The starting design was a 64-residue helical minibinder against a peptidylprolyl isomerase from the Candida/Lodderomyces clade. All structures and outcomes described here are unverified predictions from a structural model, not measurements.

Target sequence: MKFSTVYIAFSTFVASSLASSPPSSDELKIDILNQVECKRKSQKGDTISVHYKGTLEDGTKFDSSWDRGIPLPFVIGQNQVITCWEEGLLDMCIGEKRKLWCHPSIAYGERGIGPIPPNAALIFETELVDIAGVKKEEEGEEEKKDAKGDDEEIERDEL

Starting binder: MSEREAIREILRNYIRQLKEEGKPPAAFPFFRLRRQLRRYRMTFRDDEEIQELVDEVEELLDKI

Predicted complex (target, then binder):
Amino acid sequence: MKFSTVYIAFSTFVASSLASSPPSSDELKIDILNQVECKRKSQKGDTISVHYKGTLEDGTKFDSSWDRGIPLPFVIGQNQVITCWEEGLLDMCIGEKRKLWCHPSIAYGERGIGPIPPNAALIFETELVDIAGVKKEEEGEEEKKDAKGDDEEIERDEL
Amino acid sequence: MSEREAIREILRNYIRQLKEEGKPPAAFPFFRLRRQLRRYRMTFRDDEEIQELVDEVEELLDKI
């Protein structure tokens, strides 16, 4: 009978409905601008502070935190910033600088926004200024006991 | 420093940015910023300062 024959094979094509995947190298290009060694790199869930300058491919600047002198804090890994940043600012050492090239599909796509025209690739020069809770040298053991003792283990903390 | 203090700092930075520049940082889509503000409002309902900061960010966004 018609549907009993191949019906099952077609129902398995559900795989084609997989959710989003990480950007390909054609969509996100990362150029590490300096050598920084560290044990603790940025990871999803971190509150990070970054300096940045954004330009279009033709060099037109549309935003810069350096001009303000105040780095921009946010929690990475919560889909709060464009995908280019959510992926391109992971695994960074404090003090590391990166140039991110963002295909429009991981930025503002065909829509654009404000000074960013439709279908614009974006270029961000970035510097990871800080990761909250990651202490400079001295408090080195903090990442384990201190932070976890009271707050983390609390995540708590449903309490 | 607690998670709540980090969030207060983030919110204060949004307020500063919106007052001084009249727009959010270019890497922050408006709809995602509003979604995050809703999360903060719901998650930290017991924190009056966070609620006030969220309200102020939303008011500033509405003027854009």

The binder's first helix lay along target T47, R68, I70, P73 and F74. The following loop, binder P25 to P29, settled into a largely hydrophobic pocket lined by target F62, L72, V81, I82, W85 and Y108. The second helix met a polar patch, target Q78 to Q80. Each mutant below was made from, and compared with, the best design so far, called the parent.

## Mutant 1: P29L+Y40L

Binder P29 rested against target V81, I82 and Y108, while Y40 only grazed target V75. In silico, affinity fell far below the parent's. The mutant could not be placed reliably on the target, so there were no contacts to interpret, and neither mutation could be blamed alone.

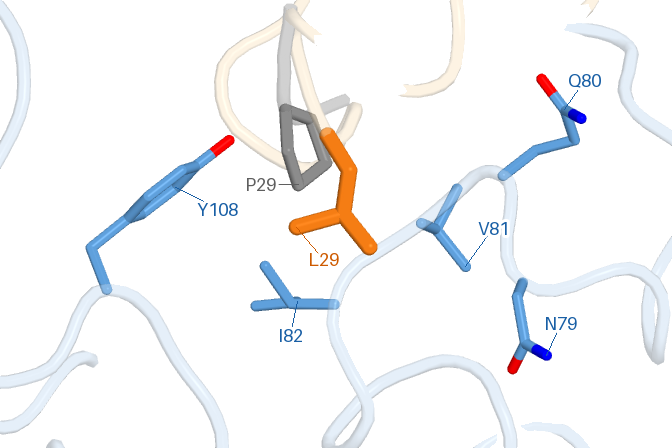
P29L, with the old side chain in gray, the new one in orange, and target N79, Q80, V81, I82 and Y108 in blue. Dashes in these pictures mark polar contacts in a single prediction; some don't hold up in repeat predictions, and the text doesn't count them.

## Mutant 2: P29W

Here only the proline touching target V81, I82 and Y108 was changed. Predicted affinity went sharply down, again without a dependable bound structure. Tryptophan was probably too large for the site, and it lacks the backbone restraint of proline.

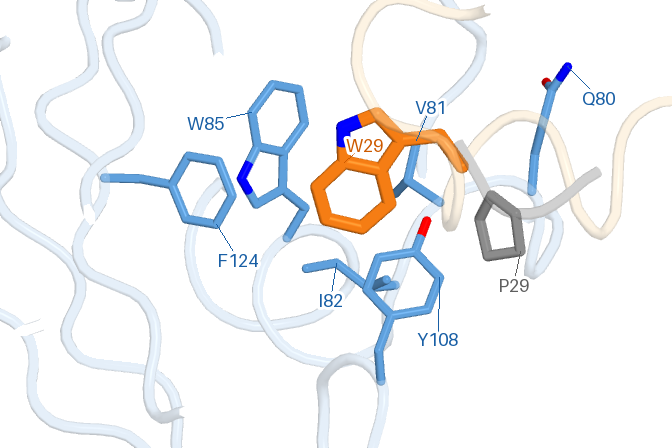
P29W, laid onto the parent's pose, near target V81, I82, W85 and Y108.

## Mutant 3: A6Q+R32K

In the first helix, A6 touched target T47. In the second, R32 lay against target N79 and Q80, hydrogen-bonding to N79 and the backbone of target V81. Introduced together, the mutations greatly improved predicted affinity, and this mutant became the parent.

Q6 added a hydrogen bond to target T47 and reached target A132, while K32 kept the arginine's contacts. Glutamine's longer, polar side chain offered a plausible explanation, but neither mutation was tried alone.

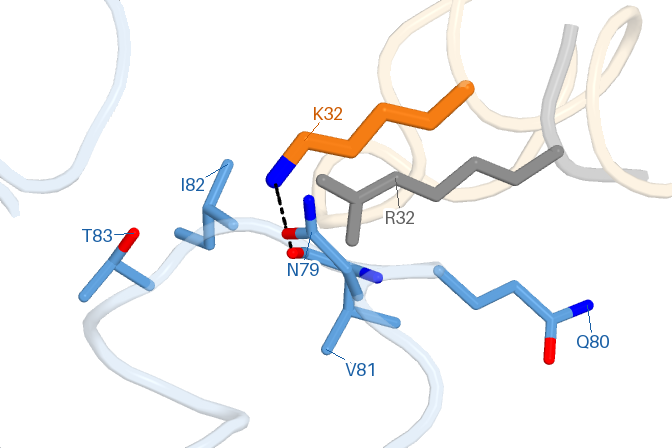
R32K beside target N79, Q80 and V81.

## Mutant 4: Q17V

Q17, in the first helix, hydrogen-bonded to target R68. The binder with Q17V was predicted to match the parent, which was retained. Valine packed against R68 instead. Binder E21 gained a salt bridge to that arginine but also came near the like-charged target D63, so gains and losses may have cancelled.

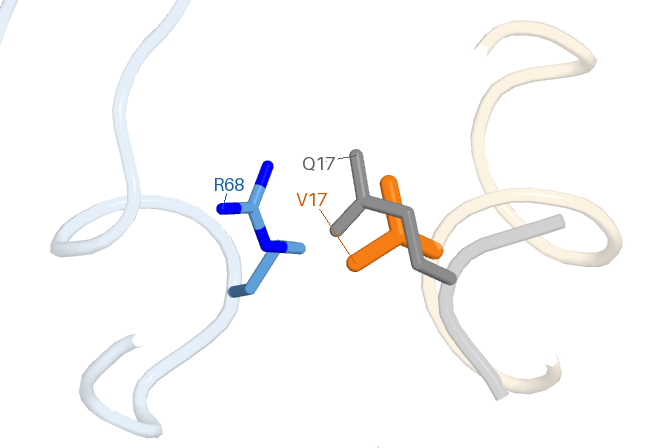
Q17V beside target R68.

## Mutant 5: A27P

Loop residue A27 touched target W85 and shared a backbone-to-backbone hydrogen bond with target I82. For A27P, the prediction was weaker binding than the parent's. Proline kept both interactions and added contacts with target Y52, L72 and V81. The contacts therefore did not explain the loss, though the ring may have crowded or strained this version of the loop.

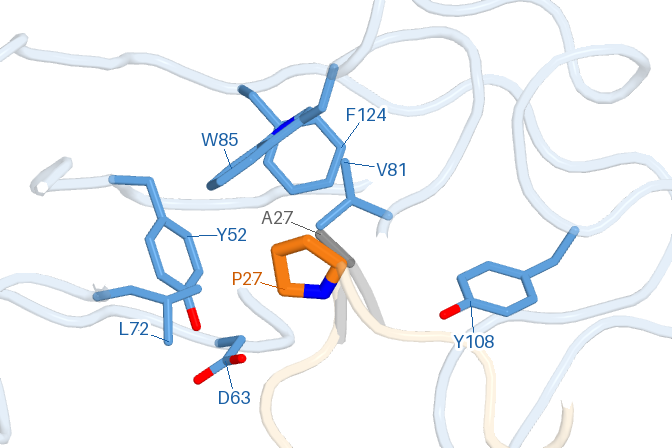
A27P among target Y52, L72, V81 and W85.

## Mutant 6: P25F

P25, early in the binder's loop, leaned on target L72. The mutant was modelled as a far worse binder than the parent. No trustworthy bound arrangement emerged. Phenylalanine may have been too bulky, or the loop may have needed proline to hold its shape.

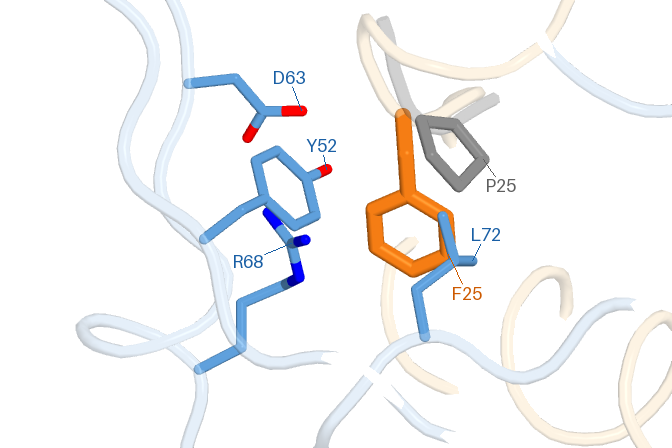
P25F near target Y52, D63, R68 and L72.

## Mutant 7: R35N+Q36Y

On the second helix, R35 hydrogen-bonded to the backbone of target N79, while Q36 hydrogen-bonded to target Q78 and touched target Q80. Computed affinity declined steeply relative to the parent.

N35 made no lasting contact, and Y36 kept only the packing against target Q80. Binder I10 gained contact with target T47, but F30 lost target I113 and K32 lost target Q80. The missing hydrogen bonds probably hurt, although each mutation's share was unknown.

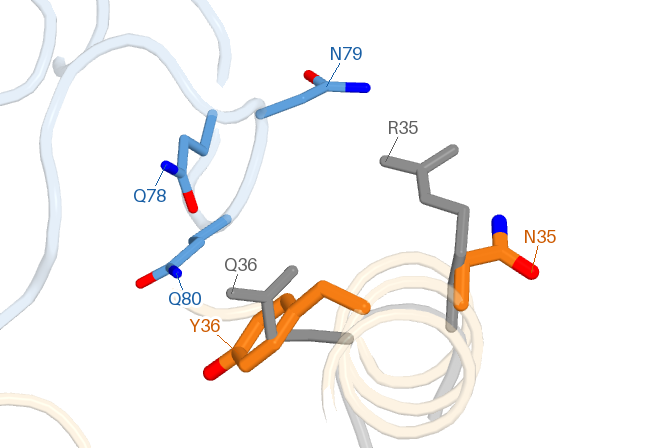
R35N+Q36Y facing target Q78, N79 and Q80.

## Mutant 8: Q6N+A26S

Q6 hydrogen-bonded to target T47 and touched target A132. A26 sat against target F62 and D63, its backbone hydrogen-bonded to target D63 and Y108. Predicted affinity was down from the parent's.

The shorter N6 still touched T47 but lost the hydrogen bond and the reach to A132. S26 kept alanine's contacts and added a hydrogen bond to D63. Elsewhere, binder I10 gained target T47 and binder F30 lost target I113. Either the shortened amide or the cost of burying a hydroxyl could have outweighed the new bond.

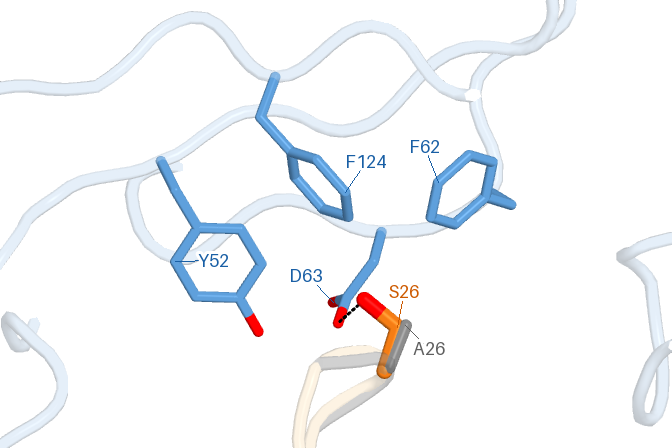
A26S near target Y52, F62, D63 and F124.

## Mutant 9: P29T

Threonine, a side chain of similar size, replaced the proline packed against target V81, I82 and Y108. The mutation severely compromised predicted affinity. T29 retained only Y108, and binder F28 lost target F74. New contacts from binder I10, Y14 and A27 evidently did not compensate. Together with the leucine and tryptophan mutants, this suggested that the site favored proline's compact, rigid, nonpolar ring.

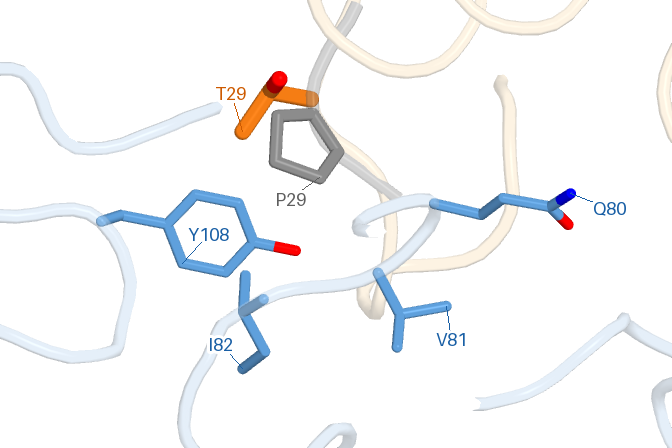
P29T beside target Q80, V81, I82 and Y108.

## Mutant 10: T43I+F44V

T43, at the end of the second helix, and F44, just beyond it, had no persistent contact with the target. The binder with both mutations was predicted to underperform the parent. Neither new residue engaged the target, leaving the loss unexplained by contacts. An effect on the binder's own fold was possible.

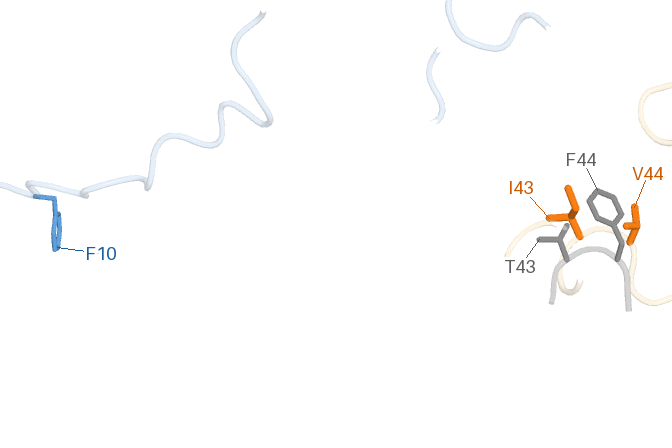
T43I+F44V, with target F10.

## Mutant 11: R39Y

R39, on the second helix, only brushed target Q78. For R39Y, computed binding was weaker than the parent's. Tyrosine made no stable contact. So faint an interaction hardly accounted for the loss, and arginine's charge or preference for helices may have mattered.

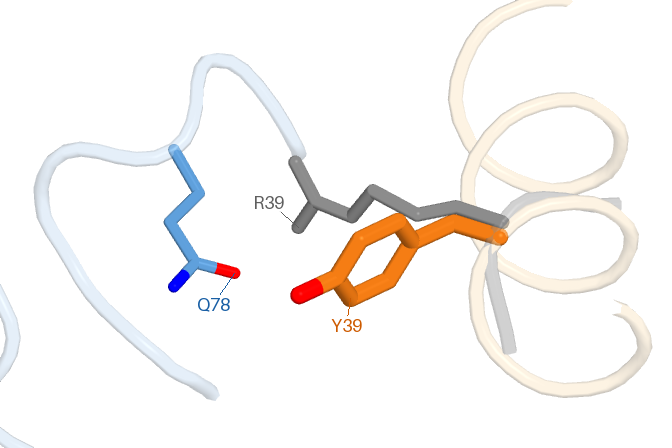
R39Y near target Q78.

## Mutant 12: A27R+F28I

A27 touched target W85 and bonded to the backbone of target I82, while F28 packed against target L72, F74 and V81. This mutant was expected to be a much worse binder than the parent. Its position on the target was uncertain. A long, charged arginine would plausibly suit the hydrophobic pocket poorly, but its effect was not separated from that of F28I.

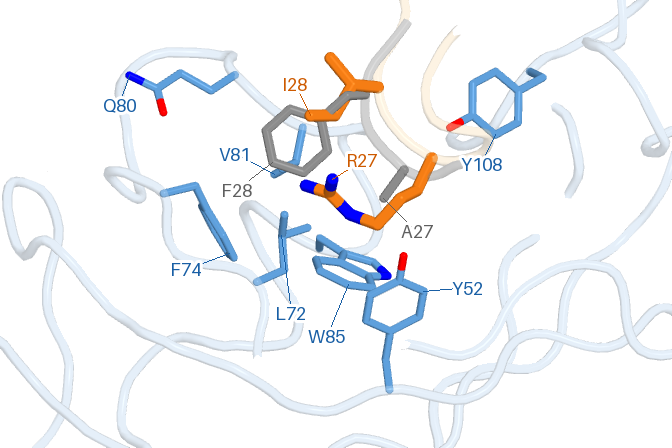
A27R+F28I among target L72, F74, V81 and W85.

## Mutant 13: F28V

Valine replaced the aromatic ring lying against target L72, F74 and V81. In silico, affinity improved greatly, and F28V joined A6Q+R32K in the parent.

V28 made only glancing contact with target L72, Q80, V81 and Y108, while binder Y40 gained a hydrogen bond to target Q80. Local packing did not explain the gain. The smaller side chain perhaps let the loop and second helix settle more comfortably.

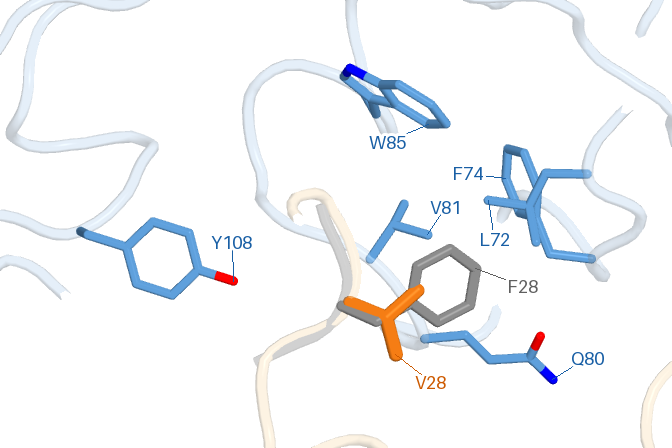
F28V among target L72, F74, Q80, V81 and Y108.

## Mutant 14: A27P+Y40W

In the new parent, A27 still engaged target I82 and W85, and Y40 hydrogen-bonded to target Q80. Predicted affinity was essentially flat, so neither mutation was kept. P27 preserved alanine's interactions and added target Y52, while W40 exchanged the hydrogen bond for packing on Q80. Proline may have been easier to accommodate beside V28, or W40 may have offset its cost.

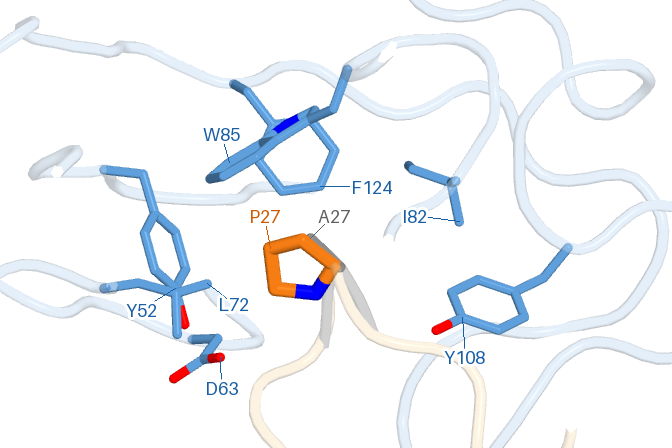
A27P near target Y52, I82 and W85.

## Mutant 15: Y40W

This mutant changed only the tyrosine bonded to target Q80. Predicted affinity was conserved, and the parent stayed. W40 merely skimmed target V75 and Q78, and binder I10 gained contact with target T47. The tyrosine's hydrogen bond thus seemed dispensable. Since Y40W gave no benefit alone, the tolerance of A27P more likely reflected its smaller neighbor, V28.

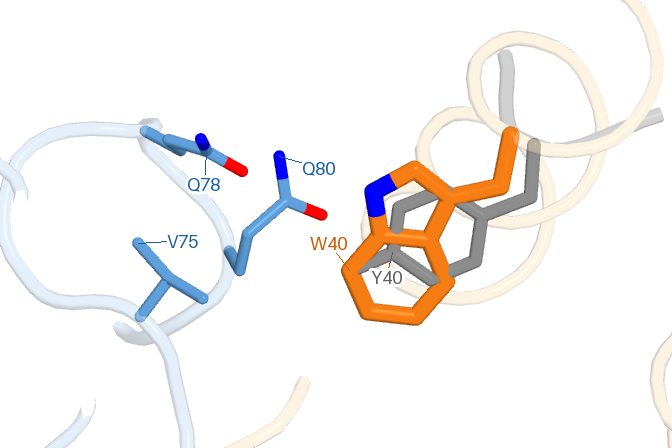
Y40W near target V75, Q78 and Q80.

## Mutant 16: E58Q

E58, on the third helix, had no sustained contact with the target. The binder with E58Q was predicted to match the parent, and the mutation was not kept. Glutamine also stayed clear of the target, so this charge probably mattered little to binding.

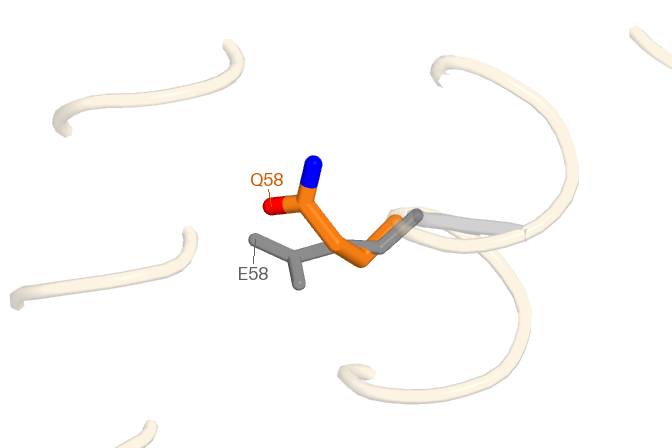
E58Q, with no target residue close enough to be drawn.

## The best design and what the target wants

The best design was A6Q+F28V+R32K, with a confidently modelled interface and far better predicted binding than the start.

Final binder: MSEREQIREILRNYIRQLKEEGKPPAAVPFFKLRRQLRRYRMTFRDDEEIQELVDEVEELLDKI

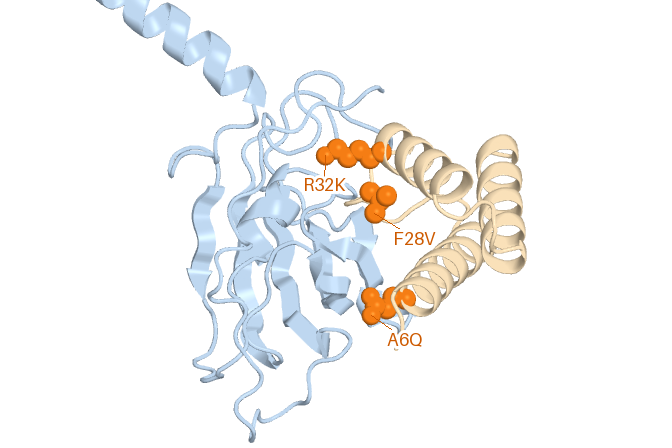
The final complex, with the target in pale blue, the binder in pale orange, and side chains that differ from the start as orange spheres.

The predictions favored a compact, nonpolar binder loop in the target's pocket: proline at 25 and 29, alanine at 26 and 27, and valine over phenylalanine at 28. This loop offered backbone hydrogen bonds to target D63, I82 and Y108. Proline at 27 was tolerated only in a design carrying V28, and brought no gain.

Around the pocket, they favored long polar side chains: Q6 reaching target T47, E21 pairing with target R68, and K32, R35 and Q36 along target N79 to V81. Binder I10 supplied hydrophobic packing on target P73 and F74. Several of these preferences rested on paired mutations or contacts alone. Binder positions 17, 40 and 58 accepted the single mutations tried.

The predictions argued against replacing P25 or P29, putting bulk or charge into the loop, and giving up the hydrogen bonds to target Q78 and N79 together. They also favored leaving R39 and the T43 and F44 pair intact, despite their having little or no contact with the target.